# Mutating a minibinder against the bacterial meromycolate extension acyl carrier protein

The target is the bacterial meromycolate extension acyl carrier protein.

Target sequence: MTNEEIREEIIDILEDIAPDEEMDDLDDEKSFRDQLELDSMDFLDIVMELRKRHRVQIPEEDYSHLASMATTVAYLEPKMRDIAKN

Starting binder: SPMIARQIGEIGELADRLIDKVKNSGLSEKTKKEAIDALYQIYATMVKFAEESPDKAEVEKSLAKVIRLLKKLLEADPEAMATVILRLAKILQ

In silico complex, binder last:
């Protein structure tokens, strides 16, 4: 998956987890917590959804990389580079 | 609230199923014990939260999130299951 495809996948996951949040004006360089009403359970949900959809394993020490869209895509790109978009 | 009572019952059933999966896994005995203890703690914490919180809509929303996570854990491999169980128990403290 390309960077843009990974970004679209993260948006799809966020819409599933937090359907009441608007994703249209998300600033990729700002933290998710500054832009969305997400709690720590929501972040665990993102981790589990990535594992479910794409078999991507994110060890606990790496959770801090999921702070913004930019850092999340940068972290996932090498793990998802060879995964085909569905 | 009948919705909250159903949600607490569902968390208990999911926790029991997860305990069985942990017991039957290839995880270390130390990790099994920690994960099982955390599952009991998750259940007890949710019961207390449901009893003490005056905002029933907030309770229903939070219990729904816990239920969604526990259901996903039932489909996960044992190491991911144990890691997330332990993290969830810590978050809910």
């Amino acid at each position: 998956m390309t960077n843009e495809e990974i970004r679209e996948e993260i948006i799809d996951i966020l819409e599933d987890i937090a359907p009441d949040e608007e994703m249209d004006d998300l600033d990729d360089e700002k933290s998710f917590r500054d832009q969305l009403e997400l709690d720590s359970m929501d972040f665990l949900d993102i981790v589990m959804e990535l594992r479910k959809r794409h078999r991507v394993q994110i060890p606990e020490e790496d959770y801090s990389h999921l702070a913004s869209m930019a850092t999340t895509v940068a972290y996932l790109e090498p793990k998802m580079r060879d995964i085909a978009k569905n | 609230s009948p919705m909250i009572a159903r949600q607490i019952g569902e968390i208990g059933e999911l926790a029991d199923r997860l305990i069985d999966k942990v017991k039957n896994s290839g995880l270390s005995e130390k990790t099994k014990k920690e994960a099982i203890d955390a599952l009991y703690q998750i259940y007890a914490t949710m019961v207390k939260f449901a009893e003490e919180s005056p905002d029933k809509a907030e309770v229903e929303k939070s219990l729904a999130k816990v239920i969604r996570l526990l259901k996903k854990l039932l489909e996960a491999d044992p190491e991911a299951m144990a890691t997330v169980i332990l993290r969830l128990a810590k978050i809910l403290q």

All structures and effects described here come from computation, not from experiment.

## Step 1: A44S

Predicted affinity is maintained after A44S, compared with the starting binder. This helix 2 position makes no lasting contact with the target as either alanine or serine, so the added hydroxyl has no partner there. The reference, meaning the best design so far, remains the starting binder.

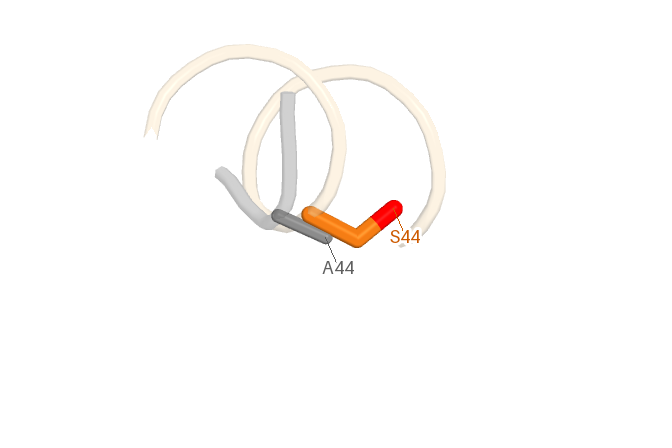
A44S, with no target residue near enough to draw; close-ups show the old side chain in gray, the new one in orange and target residues in blue. Here and below, any dashes link polar atoms that lie close in one sampled model; the text counts only contacts that most of the models share.

## Step 2: M46A

The predicted affinity class is unaltered by M46A. Binder Met46, also on helix 2, does not engage the target, and neither does the much smaller alanine. The reference keeps its methionine.

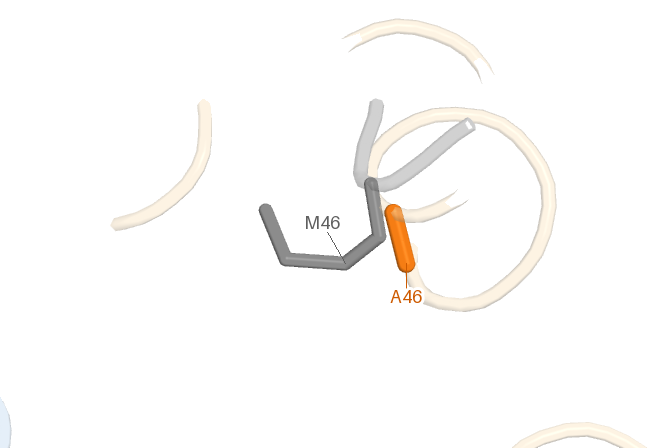
M46A, with no target residue close enough to show.

## Step 3: L73M and T83Q

Modelled binding improves with L73M and T83Q. On helix 4, Thr83 only grazes target Glu60 and Tyr63, whereas the longer glutamine hydrogen bonds to that tyrosine. On helix 3, Leu73 rests against target Met48, which Met73 hardly reaches. Elsewhere, binder Glu75 gains a salt bridge to target Lys52, and binder Ile91 leaves target Leu44.

The new polar contacts plausibly outweigh the lost packing, though neither mutation can be credited alone. Both are carried forward.

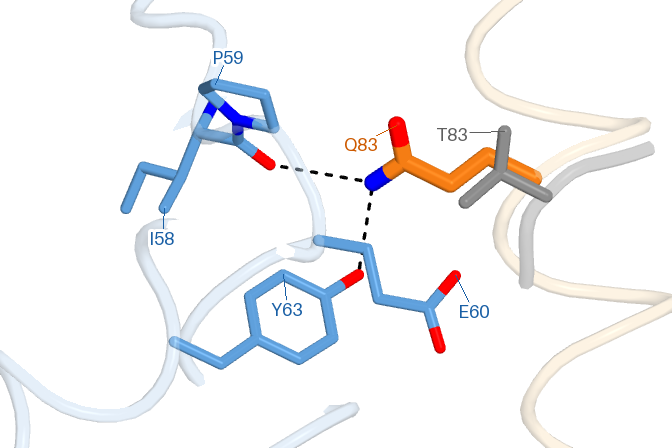
T83Q beside target Ile58, Pro59, Glu60 and Tyr63.

## Step 4: L63N and A80Q

Predicted affinity increases following L63N and A80Q. Ala80 on helix 4 only brushes target Arg51, while glutamine is long enough to lie against it. Binder position 63, on helix 3, has no persistent target contact before or after. That makes Gln80 the likelier contributor, but its effect is not isolated. Both mutations join the reference.

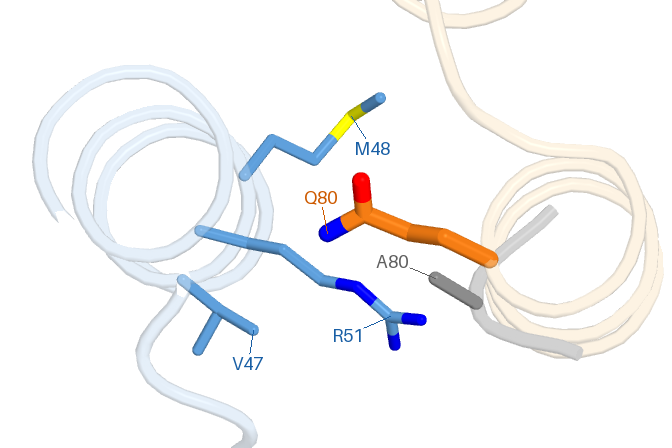
A80Q with target Val47, Met48 and Arg51.

## Step 5: K72Y and D77W

Predicted affinity is compromised by K72Y with D77W. Lys72 on helix 3 forms salt bridges with target Asp45 and Glu49. Tyrosine spreads over more of that target helix and hydrogen bonds to its Glu49, but carries no charge. In the binder's loop, Trp77 leans on target Arg55 and gives up the bridge from Asp77 to target Arg51. The extra packing apparently fails to repay the lost charge pairs, and the reference stands.

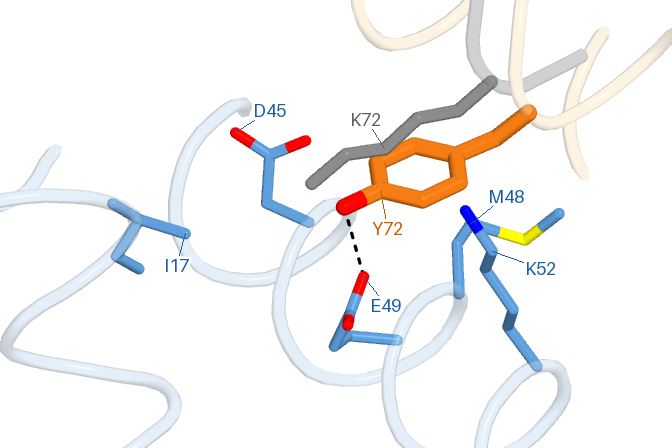
K72Y among target Ile17, Asp45, Met48, Glu49 and Lys52.

## Step 6: L69F

Modelled binding deteriorates sharply after L69F. Leu69 on helix 3 nestles against target Met41, Leu44 and Asp45. Phenylalanine keeps these partners and adds target Met48, but neighbouring binder residues Lys65, Arg68 and Lys72 lose contacts with target aspartates. The ring may be too bulky for the site, disturbing how the helix sits. Leucine stays.

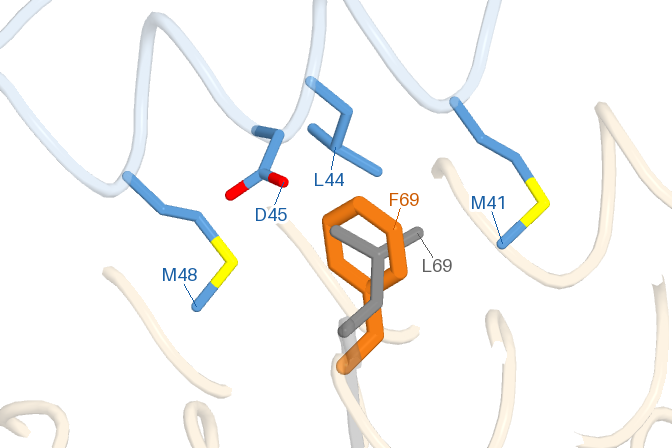
L69F against target Met41, Leu44, Asp45 and Met48.

## Step 7: V66L and D77E

Computed affinity decreases with V66L and D77E. Locally, both look useful: Leu66 on helix 3 settles onto target Met41, which valine only skims, and Glu77 keeps the loop's salt bridge to target Arg51 while adding a hydrogen bond to target Gln57.

However, binder Lys65 stops packing against target Asp39 and Met41, and binder Arg68 loses its bridge to target Asp42. The larger leucine may crowd its neighbours, though the pair leaves the cause open. Neither mutation is kept.

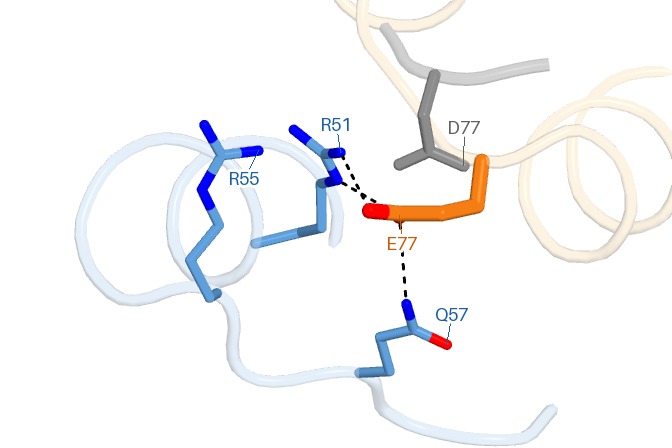
D77E near target Arg51, Arg55 and Gln57.

## Step 8: K65H

K65H severely compromises predicted affinity. Lys65 on helix 3 forms salt bridges with target Asp39 and Asp42. Histidine touches target Met41 and Asp42 and hydrogen bonds to target Asp45, but the bridges are gone. Being shorter and mostly neutral, it is probably a poor match for this acidic patch. The reference retains lysine.

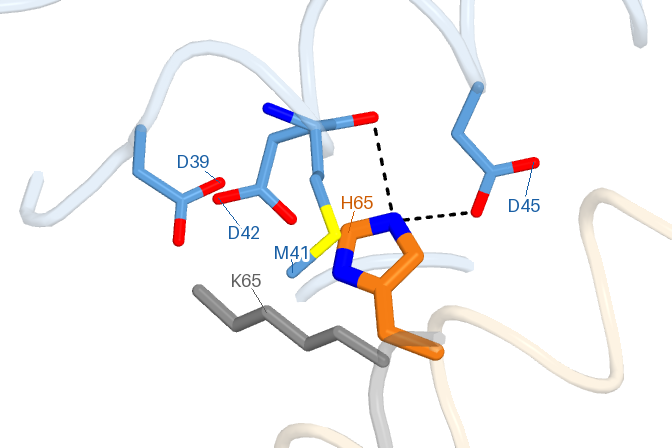
K65H with target Asp39, Met41, Asp42 and Asp45.

## Step 9: K72V and R87W

Binding is predicted to deteriorate greatly with K72V and R87W. Val72 still touches target Met48 but cannot pair with target Asp45 or Glu49. On helix 4, Trp87 covers target Leu44, Glu60 and Tyr63 as arginine does, without the salt bridge to the glutamate. Removing positive charge from both helices, opposite an acidic surface, may explain the drop. The reference is unchanged.

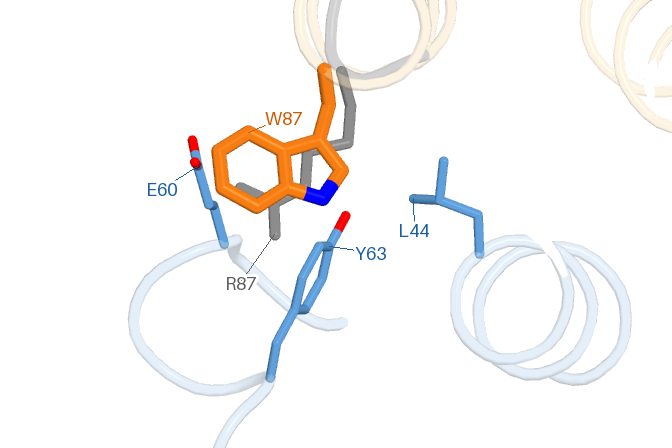
R87W beside target Leu44, Glu60 and Tyr63.

## Step 10: Q80D and R87N

Predicted affinity decreases following Q80D and R87N. Asp80 gains a salt bridge to target Arg51 and a hydrogen bond to target Gln57. Asn87 hydrogen bonds to target Tyr63 but loses the bridge to target Glu60, which binder Lys90 takes up. Binder Arg68 also lets go of target Asp42. With gains and losses so mixed, the contacts do not clearly explain the result. The pair is dropped.

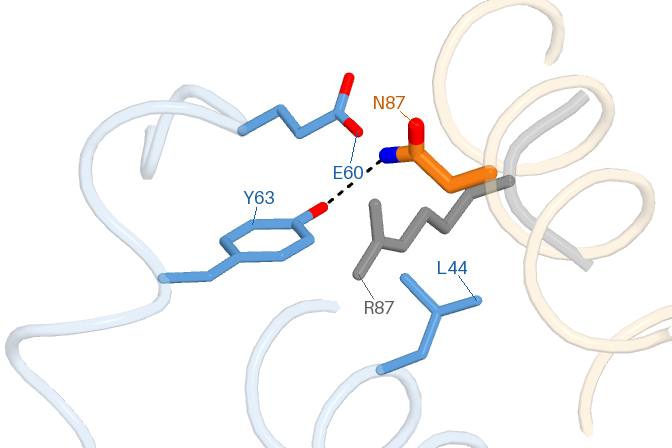
R87N with target Leu44, Glu60 and Tyr63.

## Step 11: V84D

The predicted affinity class improves with V84D. Val84 on helix 4 sits against target Leu44 and Met48. Aspartate gives up the leucine, keeps the methionine and forms a salt bridge with target Arg51. Further along the helix, binder Lys90 pairs with target Glu60 and binder Ile91 returns to target Leu44, although helix 3 sheds some contacts.

Putting a charge in place of an interface valine is often costly, but here an opposite charge is within reach, which probably pays for it. Asp84 enters the reference.

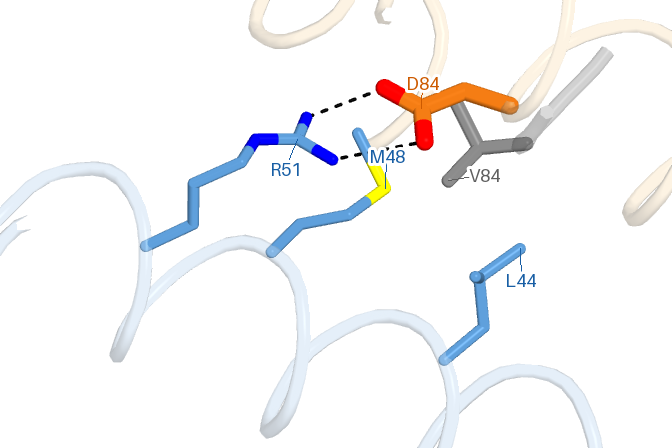
V84D with target Leu44, Met48 and Arg51.

## Step 12: Q80S

Modelled binding remains comparable after Q80S. In the current reference, Gln80 both lies against target Arg51 and hydrogen bonds to it, while serine keeps only the packing. The hydrogen bond seems dispensable, perhaps because binder Asp84 already engages that arginine. The reference keeps Gln80.

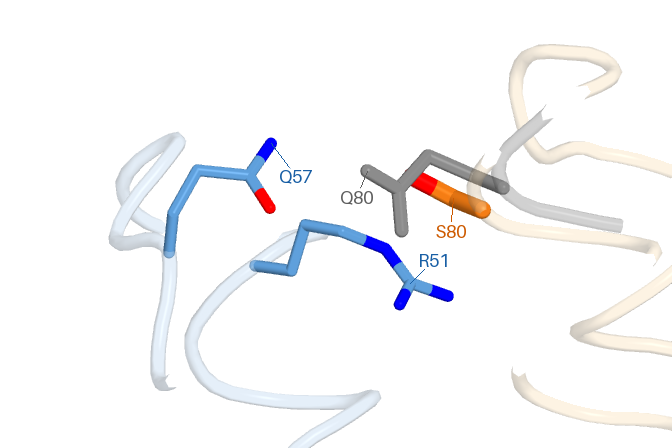
Q80S near target Arg51 and Gln57.

## Step 13: K65R and L69E

Predicted affinity falls steeply with K65R and L69E. The binder can no longer be placed reliably on the target, so there are no new contacts to interpret. Arginine preserves the charge of Lys65, whereas Glu69 would bring an acid to where leucine meets target Met41, Leu44 and Asp45. Burying a charge beside a like charge is a reasonable suspect, but it is not tested alone. Neither mutation is adopted.

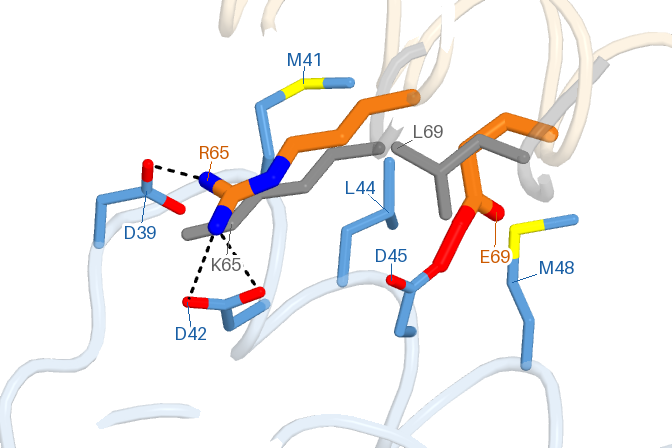
K65R and L69E with target Asp39, Met41, Asp42, Leu44, Asp45 and Met48.

## Step 14: R68K

R68K leaves the predicted affinity class unaltered. Arginine and lysine both bridge from helix 3 to target Asp45, suggesting that either long, positive side chain serves here. Arg68 stays in the reference.

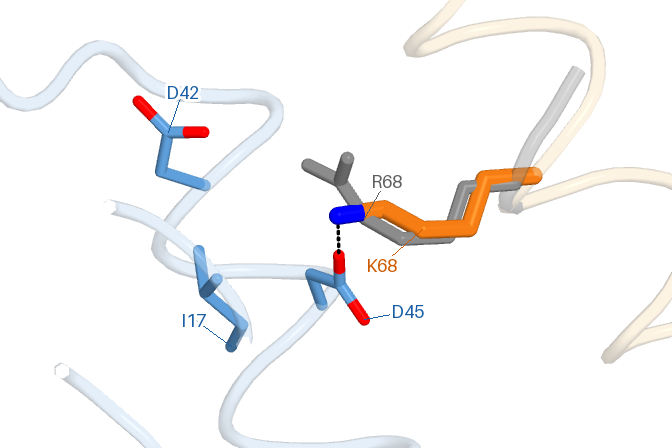
R68K beside target Ile17, Asp42 and Asp45.

## Step 15: R68Y and D84A

Computed binding deteriorates markedly after R68Y and D84A. Tyr68 replaces the salt bridge to target Asp45 with a hydrogen bond and packing. Ala84 still touches target Met48 but cannot pair with target Arg51, which turns to binder Asp77. The bridge from binder Glu75 to target Lys52 also disappears. Step 11 suggests that losing Asp84 is part of the cost, while the tyrosine's share is unknown. The reference stands.

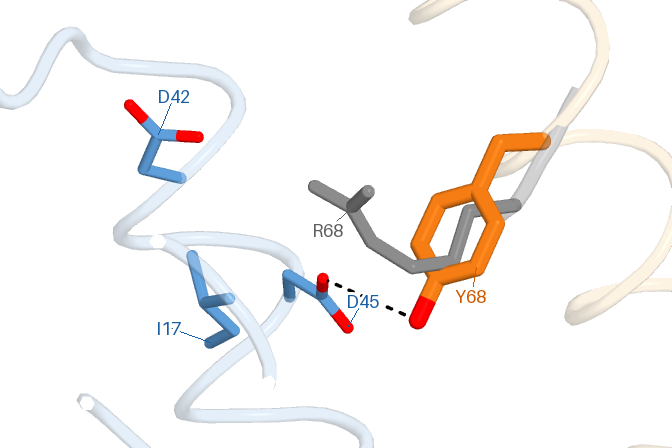
R68Y with target Ile17, Asp42 and Asp45.

## Step 16: K72Q and L92V

Affinity is predicted to decrease greatly following K72Q and L92V. Gln72 stays on target Met48, but offers just a hydrogen bond to target Asp45 in place of lysine's salt bridges. Near the end of helix 4, the shorter Val92 nearly loses the contact that leucine makes with target Met41. Weaker charge pairing and thinner hydrophobic cover could both contribute. Neither mutation is carried forward.

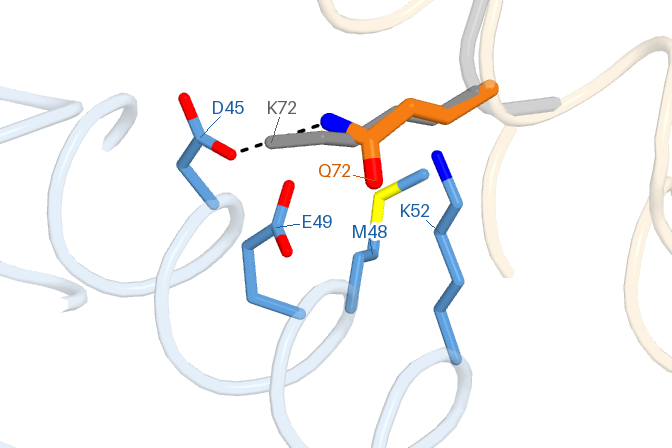
K72Q among target Asp45, Met48, Glu49 and Lys52.

## Step 17: M73W and Q80T

Predicted affinity is heavily compromised by M73W with Q80T. Trp73 contacts target Met48, as methionine now does, and Thr80 touches target Arg51 without glutamine's hydrogen bond. Meanwhile, binder Leu69 comes away from target Met41 and Leu44. Since serine loses the same hydrogen bond harmlessly in step 12, the bulky tryptophan is the likelier cause, perhaps by lifting helix 3. The pair is set aside.

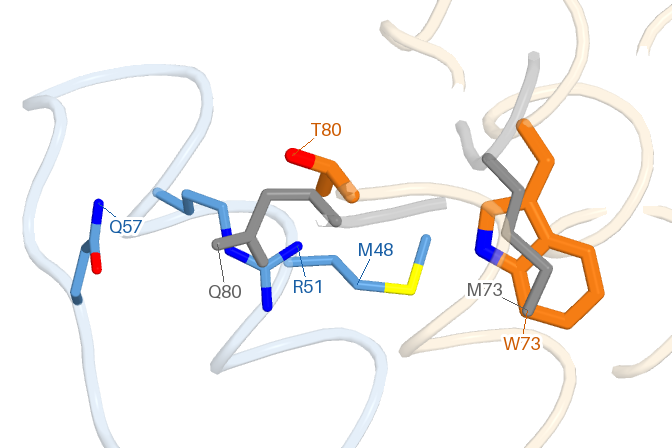
Q80T and M73W with target Met48, Arg51 and Gln57.

## Step 18: K72M and R87V

Modelled binding remains comparable with K72M and R87V. Met72 loses lysine's salt bridges but lies along target Met48 and Glu49, and binder Arg68 picks up a bridge to that glutamate. In this reference, binder Arg87 no longer pairs with target Glu60 and sits near the like charge of target Arg51. Valine removes that likely repulsion and touches target Leu44 and Glu60, at the price of a hydrogen bond to target Tyr63. Gains and losses may simply cancel, and the reference is unchanged.

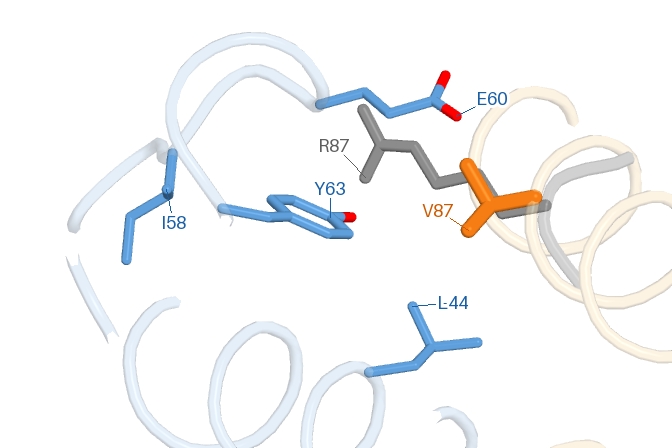
R87V beside target Leu44, Ile58, Glu60 and Tyr63.

## Step 19: K65T and E75D

Predicted affinity decreases sharply following K65T and E75D. Thr65 keeps contact with target Met41 but abandons target Asp39 and Asp42. Also on helix 3, Asp75 has glutamate's charge with less reach, and loses the bridge to target Lys52. The result agrees with K65H in suggesting that Lys65 matters, although E75D may add to the loss. Neither is kept.

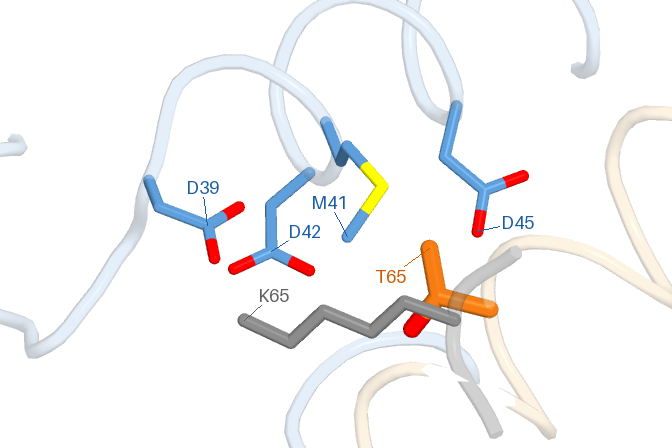
K65T with target Asp39, Met41, Asp42 and Asp45.

## The resulting design

The best design is the reference set in step 11, carrying L63N, L73M, A80Q, T83Q and V84D. Its predicted binding is far better than that of the starting binder, and its interface is modelled with confidence.

Final binder: SPMIARQIGEIGELADRLIDKVKNSGLSEKTKKEAIDALYQIYATMVKFAEESPDKAEVEKSNAKVIRLLKKMLEADPEQMAQDILRLAKILQ

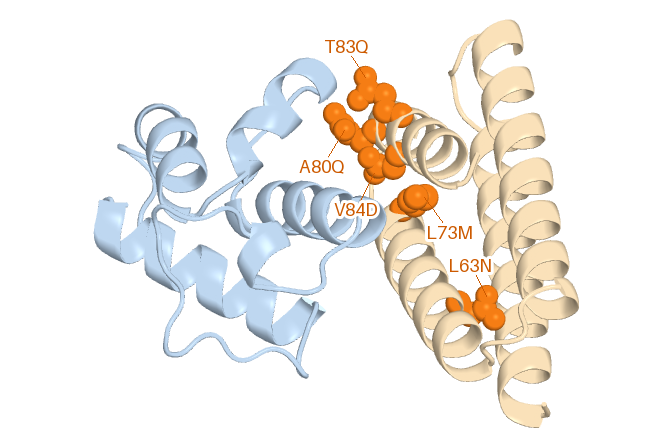
The whole final complex, with the target in pale blue, the binder in pale orange and side chains that differ from the start as orange spheres.

## What this target wants from a binder

The predictions favor a binder whose helices 3 and 4 cover target Met41, Leu44 and Met48 with medium-sized hydrophobic side chains: Leu69, Met73, Leu88, Ile91 and Leu92. Around that patch, they favor complementary charges. Binder Lys65 facing target Asp39 and Asp42, and binder Asp84 facing target Arg51, have the clearest support from single mutations. Binder position 68 takes arginine or lysine opposite target Asp45, while binder Glu75 and Lys90 pair with target Lys52 and Glu60, respectively.

Other binder positions allow some choice. Position 80 accepts glutamine or serine, and Gln83 is favored in combination with Met73. Lys72 suits target Asp45 and Glu49, yet methionine is tolerated there alongside Val87, so neither Lys72 nor Arg87 appears indispensable.

The predictions argue against an aromatic ring at binder position 69 and against removing the charge at 65. On the weaker evidence of paired mutations, they also disfavor an acid at 69, tryptophan at 73, and tyrosine, valine or glutamine at 72. A side chain that adds contacts of its own can still lower predicted affinity, so check what its neighbours lose.